# Shaping a nanobody against a Methylobacter peptide chaperone

The target is a PqqD family peptide chaperone from the HPr-rel-A system of Methylobacter. The site considered here spans helices, strands and neighboring loops, and mixes hydrophobic side chains with polar and charged ones.

Target sequence: MSPPGAGDSGDQAGAMRREPVIRVPDNGVLLYRCWEDEYVFYHPATGDTHLFDQASADLILAVSAQPLSRAALLKRLSASLKSLTDQKIEQFLDELLMKCGQSGLLEVGEG

The starting binder is a nanobody of 122 residues: EVQLQASGGGFVQPGGSLRLSCAASGSTFKVAAVGWFRQAPGKEREFVSAIIGGVISDSYYADSVKGRFTISRDNSKNTVYLQMNSLRAEDTATYYCAPGYWSGGRYRPYYWGQGTQVTVSS

The two are predicted to dock like this:
Amino acid sequence: MSPPGAGDSGDQAGAMRREPVIRVPDNGVLLYRCWEDEYVFYHPATGDTHLFDQASADLILAVSAQPLSRAALLKRLSASLKSLTDQKIEQFLDELLMKCGQSGLLEVGEG
Amino acid sequence: EVQLQASGGGFVQPGGSLRLSCAASGSTFKVAAVGWFRQAPGKEREFVSAIIGGVISDSYYADSVKGRFTISRDNSKNTVYLQMNSLRAEDTATYYCAPGYWSGGRYRPYYWGQGTQVTVSS
Repeated sequence: MSPPGAGDSGDQAGAMRREPVIRVPDNGVLLYRCWEDEYVFYHPATGDTHLFDQASADLILAVSAQPLSRAALLKRLSASLKSLTDQKIEQFLDELLMKCGQSGLLEVGEG
Repeated sequence: EVQLQASGGGFVQPGGSLRLSCAASGSTFKVAAVGWFRQAPGKEREFVSAIIGGVISDSYYADSVKGRFTISRDNSKNTVYLQMNSLRAEDTATYYCAPGYWSGGRYRPYYWGQGTQVTVSS
């Protein structure tokens, strides 16, 4: 069972550790097309396509402009999707990052 | 398919303000990112500002305009604005807006439309 969430890993000099960031992989190119509120992202290496709603695509494109921490992404979501609870916003982001990580569109890196 | 038209340029004295508009035309197609560039005579086009996202928006600025220019988006009109305050003579240029994307830390326009002239002169 996962240990209590009191601690992240807290490894070497945890107080000096930079927050992980979400970024586009170094060899990644974000190619996309959009219609209305839907975005189709194309993964050049696999030829696969991935469909996202506008809020998800907005976050992916924000990450393409600069790497962003999870906290920064949550702040953007909270400011824009005010009708959602904090729990729903966190769930939305976690599902998005999982999908983007599985597809190779985004990765976790050092801050 | 998406055609962006920059407008709102004119003559203004130093210290003055001007608001430029960039409108998409001809469809319900939404443009995820819009960037402003400017070109002074004899110079290369340079990045000014960009806005990305429709629901969750982020704004970016060149150092030379931070604190003076504000980019914004009105989704109901499918229009992006560039509010330019505290204008200086060096802001004189033809201003262009362009759809594009971010790669390698730079905003990369897909194509250029017509520009609008901004002249700051006493």

Every structure and binding effect described here is computed, with nothing measured in the laboratory. Residues are numbered sequentially along each chain, without an antibody numbering scheme. All mutations are in the binder, whose recognition loops are CDR1, CDR2 and CDR3. Each design is built on, and compared with, the best so far, called the current lead.

## CDR2 and its neighboring loops

The starting design has no reliable placement on the target, so its residues cannot be assigned contacts. Would V55I and D58T, both in CDR2, be a step backward for this binder? No, the prediction is more like standing still. Enlarging one hydrophobic side chain and removing a negative charge leaves the placement uncertain, and the starting design remains the current lead.

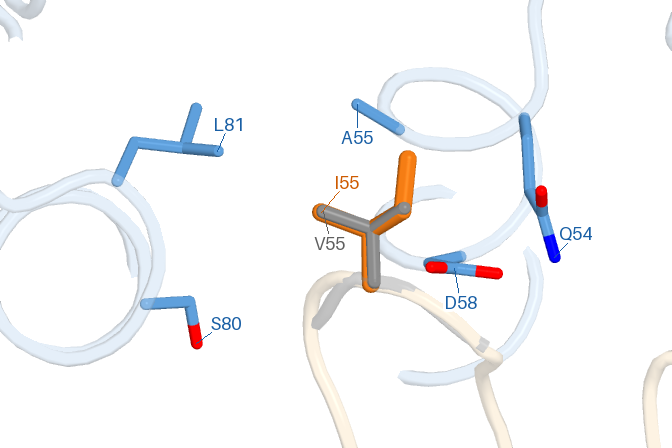
V55I is shown with target Q54, A55, D58, S80 and L81, with the old side chain gray, the new one orange and target residues blue. Here and below, any dashes link polar atoms that lie close in one sampled model; some don't hold up in repeat predictions, and the text doesn't count them.

With F29S in CDR1 and I56V in CDR2, is binding tightened or loosened? Loosened, by the look of the prediction. Both mutations remove hydrophobic surface, but without a settled pose no contact explains the decline.

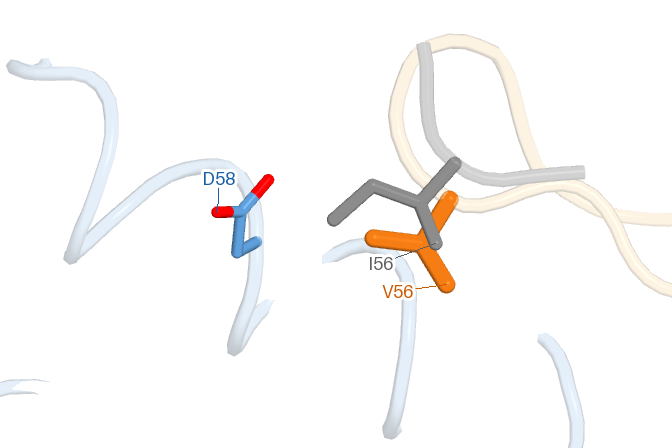
I56V is shown with target D58, with the old binder laid onto the new pose.

Does a version with G54L, I56L and D58I, all in CDR2, improve on the current lead? No, predicted binding declines. The loop is greasier yet still finds no definite position, which suggests that hydrophobicity alone is not enough.

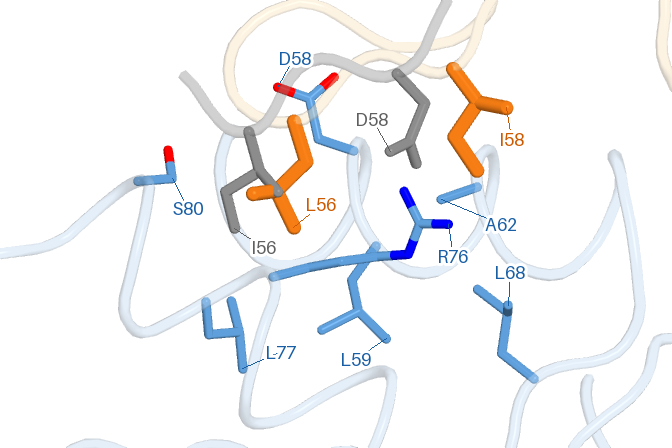
I56L and D58I appear with target D58, L59, A62, R76 and L77.

Would ordering F29Y, I56L and D58L give you a better binder? No, the expectation is a worse one. This design adds a hydroxyl to CDR1 and trades an acid for leucine in CDR2, but its placement is too uncertain to reveal a cause.

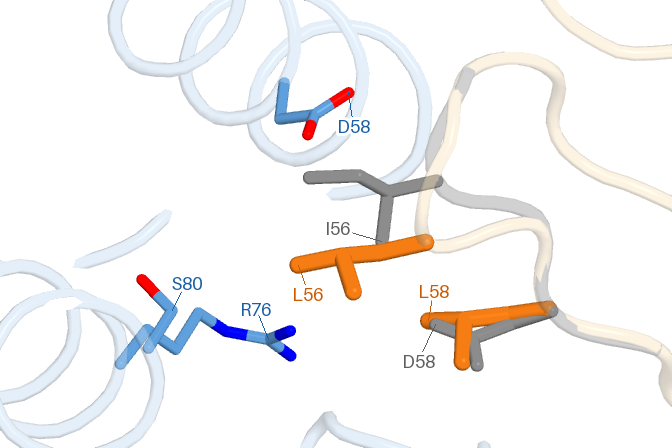
I56L and D58L appear with target D58, R76 and S80, with the old binder laid onto the new pose.

What does replacing aromatic rings, through F29M in CDR1 and Y110R in CDR3, do to binding? It is predicted to impair it. Again there are no trustworthy contacts to interpret, and the starting design stays in the lead.

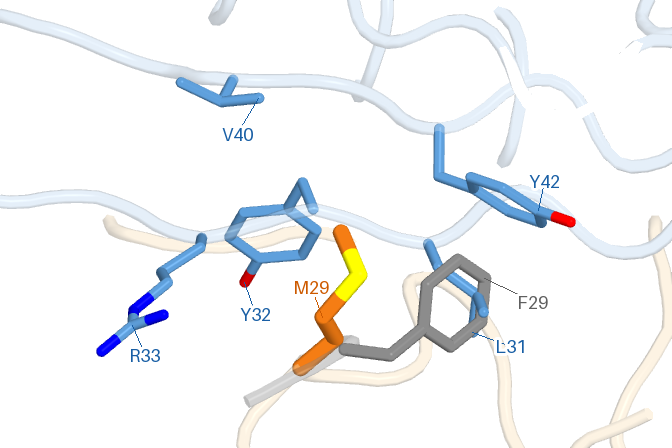
F29M is drawn with target L31, Y32, R33, V40 and Y42, with the old binder laid onto the new pose.

Would G54K and V55I in CDR2, with W102F in CDR3, be a step backward? No, a predicted step forward, and the binder now adopts a well-defined pose. Its K54 and I55 rest against target Q54 and form backbone hydrogen bonds with target D58, while I55 also bonds to target S80. Binder F102 lies against target S64 and A65, with a backbone hydrogen bond to S64.

Replacing a flexible glycine may steady CDR2 against the target helix, though no mutation is tested alone, and V55I has already appeared in a design that gained nothing. All three are carried forward.

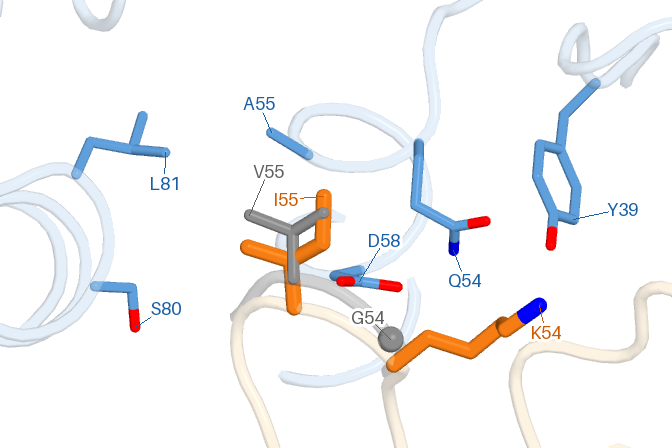
V55I and G54K are shown with target Y39, Q54, A55, D58 and S80.

## The target's helices and adjoining strands

Binder I56 nestles among target A55, L59, R76 and L77 and has a backbone hydrogen bond to target D58, while G105 in CDR3 has no lasting contact. With I56F and G105V, is binding tightened or loosened? Loosened, according to the prediction, and the pose becomes uncertain again. The ring may be too bulky for the space isoleucine fills, or valine may restrict the CDR3 backbone. Neither is kept.

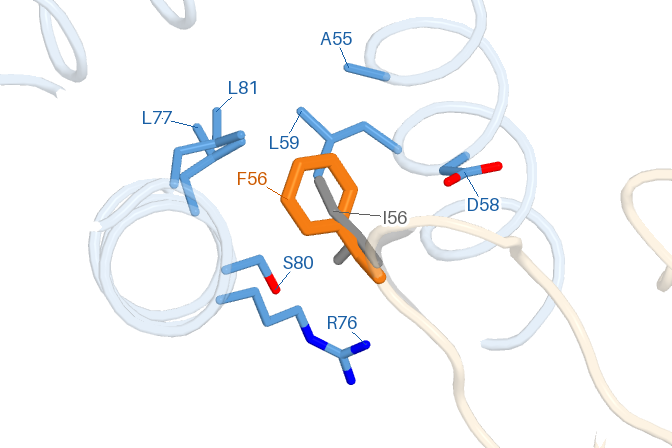
I56F is shown among target A55, D58, L59, R76 and L77.

In CDR1, K30 touches target C34 and forms a salt bridge with target D37. In CDR2, I52 meets target L61, while G104 in CDR3 has no regular partner. Does the K30S, I52V and G104S version improve on the current lead? Yes, predicted binding improves, and this design takes over.

Binder S30 hydrogen bonds to target D37, V52 still reaches target L61, and S104 remains free, while F102 stops leaning on target S64. Smaller side chains at 30 and 52 may fit more comfortably, but the contacts do not clearly explain the gain.

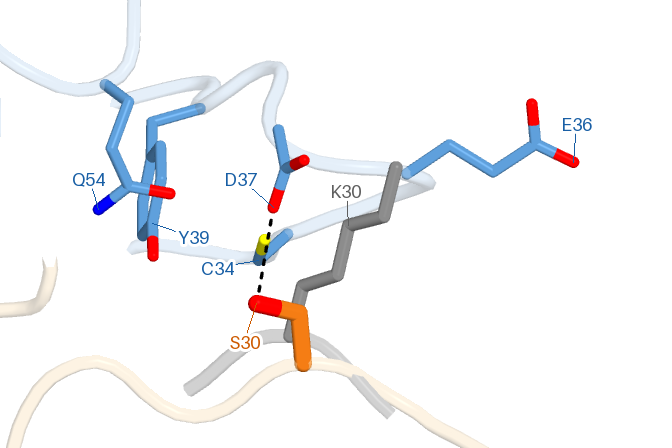
K30S appears with target C34, E36, D37, Y39 and Q54.

In CDR3, Y101 rests on target L30, and Y107 makes no consistent contact. Would ordering Y101P and Y107F give you a better binder? Yes, a better one is predicted, and both mutations stay.

Binder P101 now meets target V29, the S104 backbone hydrogen bonds to the backbones of target S64 and A65, and binder D58 settles against target R76. In exchange, binder S30 and F102 lose their hydrogen bonds to target D37 and S64, respectively, and binder Y110 leaves target Y32. Proline restricts backbone motion, so it may hold CDR3 in a shape suited to backbone pairing.

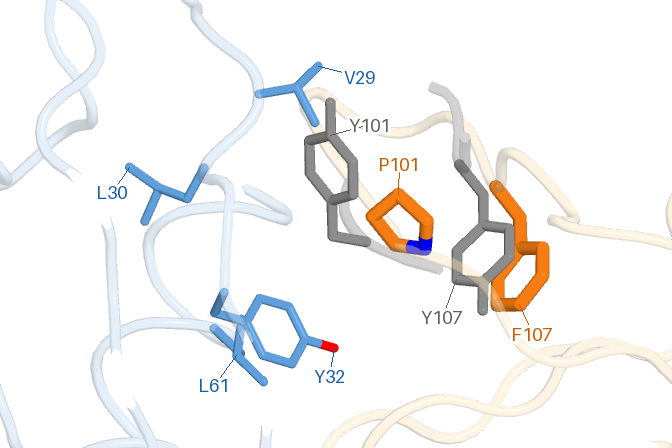
Y101P and Y107F are drawn with target V29, L30, Y32 and L61.

In CDR1, A33 has no stable contact, while binder I55 touches target Q54 and has a backbone hydrogen bond to target D58. What do A33E and I55L do to binding? They greatly enhance it in the prediction, making this the current lead.

Binder E33 hydrogen bonds to target Y32 and lies against both that ring and target L61. Binder L55 sits on target A55, with backbone hydrogen bonds to target D58 and S80, although binder A32 loses touch with target Y39. Glutamate plausibly spans a gap that alanine cannot, and leucine's branching may suit the helix better. Either or both could account for the gain.

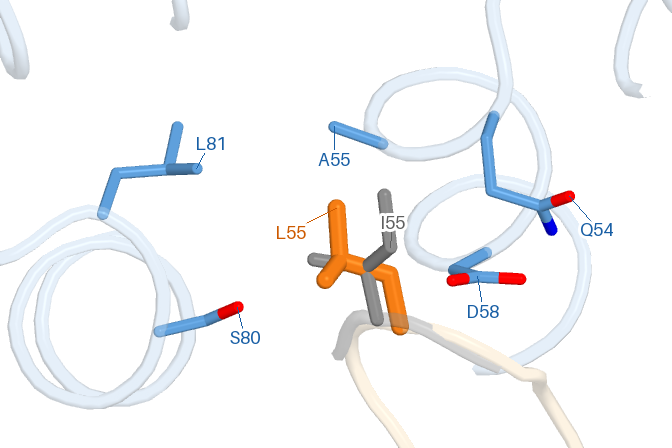
I55L is shown with target Q54, A55, D58, S80 and L81.

## Around target D37, Q54 and D58

Binder S30 only grazes target C34, as G53 in CDR2 does target D58. Would S30R and G53Y be a step backward? Yes, predicted binding worsens sharply, and the design is dropped. No dependable pose remains. Tyrosine may collide with the helix where glycine lets the loop pass close by, though arginine could also contribute. A light contact need not mean spare room.

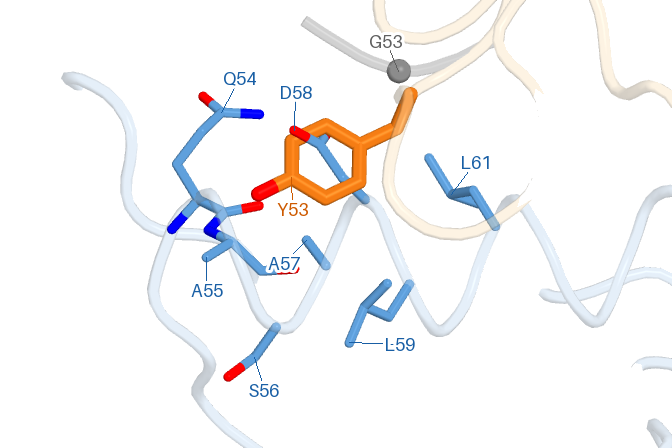
G53Y appears with target Q54, A55, A57, D58 and L61, with the variant laid onto the earlier design's pose.

In the current lead, F29 has no steady partner and E33 hydrogen bonds to target Y32. Binder K54 forms a salt bridge with target D37, alongside its contacts with target Q54 and D58. With F29Y, E33V and K54F, is binding tightened or loosened? Greatly loosened, going by the prediction, so the current lead stands.

Binder V33 and F54 preserve the packing at their positions, but the hydrogen bond to Y32 and the salt bridge vanish. Binder I56 also loses its packing against target A55, D58 and L59. New contacts from binder A32 to target Y39 and from binder S103 to target S64 apparently cannot compensate. The likely lesson is that the charged tips at 33, 54 or both matter.

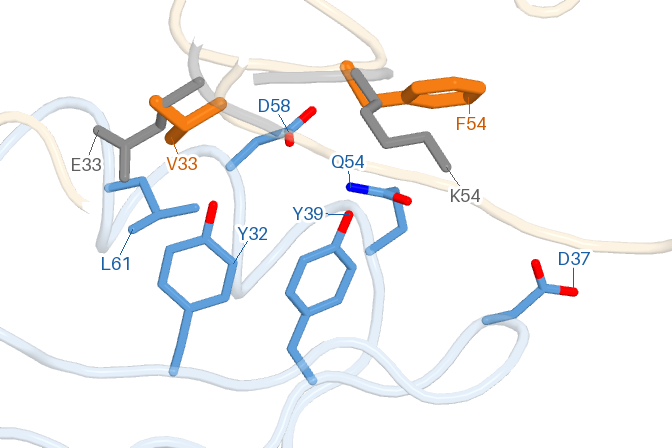
K54F and E33V are drawn with target Y32, D37, Y39, Q54, D58 and L61.

## CDR3 and the other loops across the site

Binder L55 sits on target A55, P101 touches target V29, and G105 now pairs its backbone with that of target A65. Does the L55I, P101L and G105N version improve on the current lead? No, predicted binding declines steeply, and none is kept.

Binder I55 returns to target Q54, and N105 retains the backbone bond. Binder L101 merely brushes target L30 and Y32, and R108 loses its contact with target V29, although A32 regains target Y39. Losing proline may relax CDR3 away from V29, but the reversal at 55 could matter too.

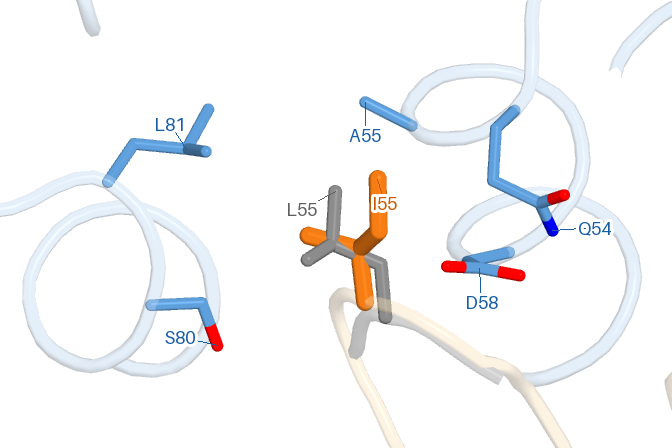
L55I appears with target Q54, A55, D58, S80 and L81.

Binder F102 lies against target A65 and shares a backbone hydrogen bond with it, while F29 stays unengaged. Would ordering F29L and F102E give you a better binder? No, a far worse one is expected, and it is set aside.

The pose shifts, with binder E102 forming a salt bridge to target R33 and L29 still free. Binder A32 gains target Y39, but E33 and P101 lose their packing against target Y32 and V29, and S104 loses its bond to target S64. The new charge may draw CDR3 out of a better arrangement.

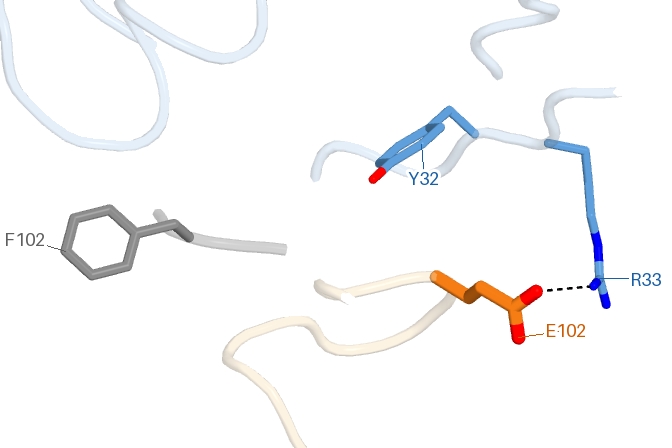
F102E is shown with target Y32 and R33, with the old binder laid onto the new pose.

In CDR1, T28 makes no persistent contact, whereas binder K54 engages target D37, Q54 and D58. What do T28E and K54N do to binding? They severely impair it in the prediction, leaving the current lead unchanged.

The binder takes a different pose, in which E28 forms a salt bridge with target R33 and N54 hydrogen bonds to target Y39. Losing lysine may release CDR2 while the added acid favors another orientation. A new salt bridge does not guarantee a better interface.

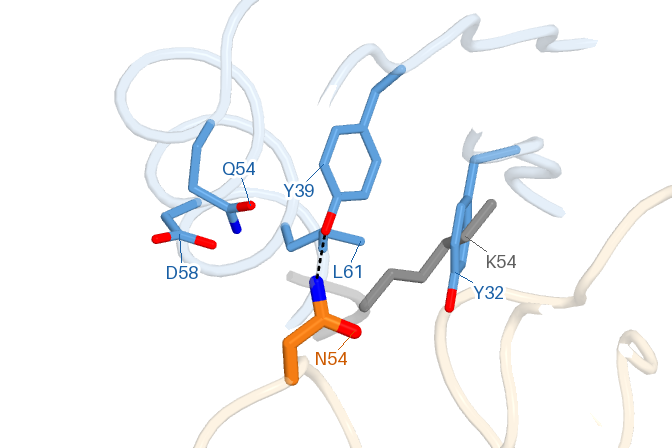
K54N is drawn with target Y32, Y39, Q54, D58 and L61, with the old binder laid onto the new pose.

Binder R108 leans on target V29, G105 bonds to the backbone of target A65, and T28 is free. Would T28S, G105T and R108T be a step backward? Yes, predicted binding worsens, and the mutations are not kept. Binder T105 preserves the backbone bond, but neither S28 nor T108 holds a contact. Threonine at 108 is probably too short to reach V29 as arginine does, though the other mutations may share the cost.

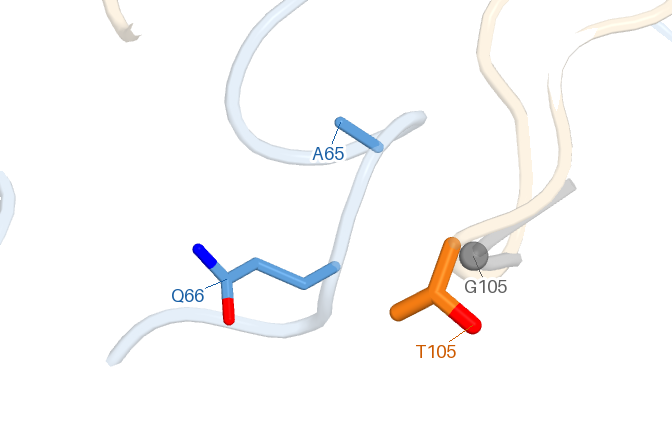
G105T appears with target A65 and Q66.

## The interface as a whole

The best design overall is the one that introduces A33E and I55L. It carries K30S, A33E, I52V, G54K, V55L, Y101P, W102F, G104S and Y107F, has a confidently modelled interface, and is predicted to bind far better than the start.

Its sequence is: EVQLQASGGGFVQPGGSLRLSCAASGSTFSVAEVGWFRQAPGKEREFVSAIVGKLISDSYYADSVKGRFTISRDNSKNTVYLQMNSLRAEDTATYYCAPGPFSSGRFRPYYWGQGTQVTVSS

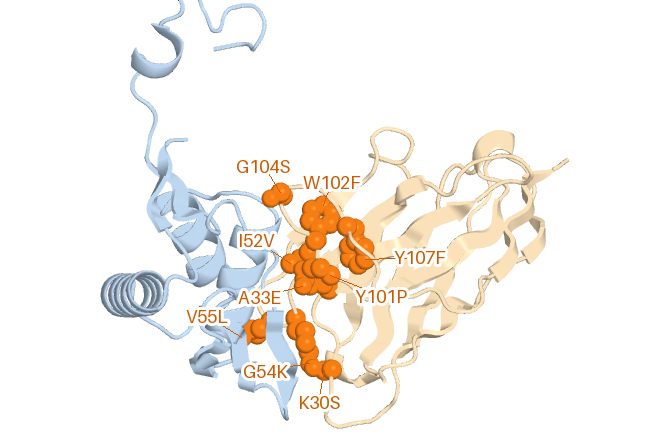
The whole final complex is shown with the target pale blue, the binder pale orange and side chains that differ from the start as orange spheres.

The predictions favor a CDR2 whose backbone at 54 to 56 hydrogen bonds to target D58. Around those bonds, they favor lysine at 54 to pair with target D37, and aliphatic side chains against the helices: V52 on target L61, L55 on target A55, and I56 among target A55, L59 and R76. Binder D58 complements the charge of target R76, while framework Y60 touches target A65 and hydrogen bonds to target Q66. In CDR1, glutamate at 33 offers target Y32 both packing and a hydrogen bond.

In CDR3, the predictions favor proline at 101 and a long arginine at 108 beside target V29, phenylalanine at 102 against target A65, and backbone pairing from 102, 104 and 105 with the stretch at target S64 and A65. They disfavor designs that add bulk at binder 53 or 56, remove the charges at 33 and 54, give up contact with target V29, or place acids at 28 or 102, where target R33 may draw them into another pose. Because every design changes several residues, these preferences are better supported in combination than one at a time.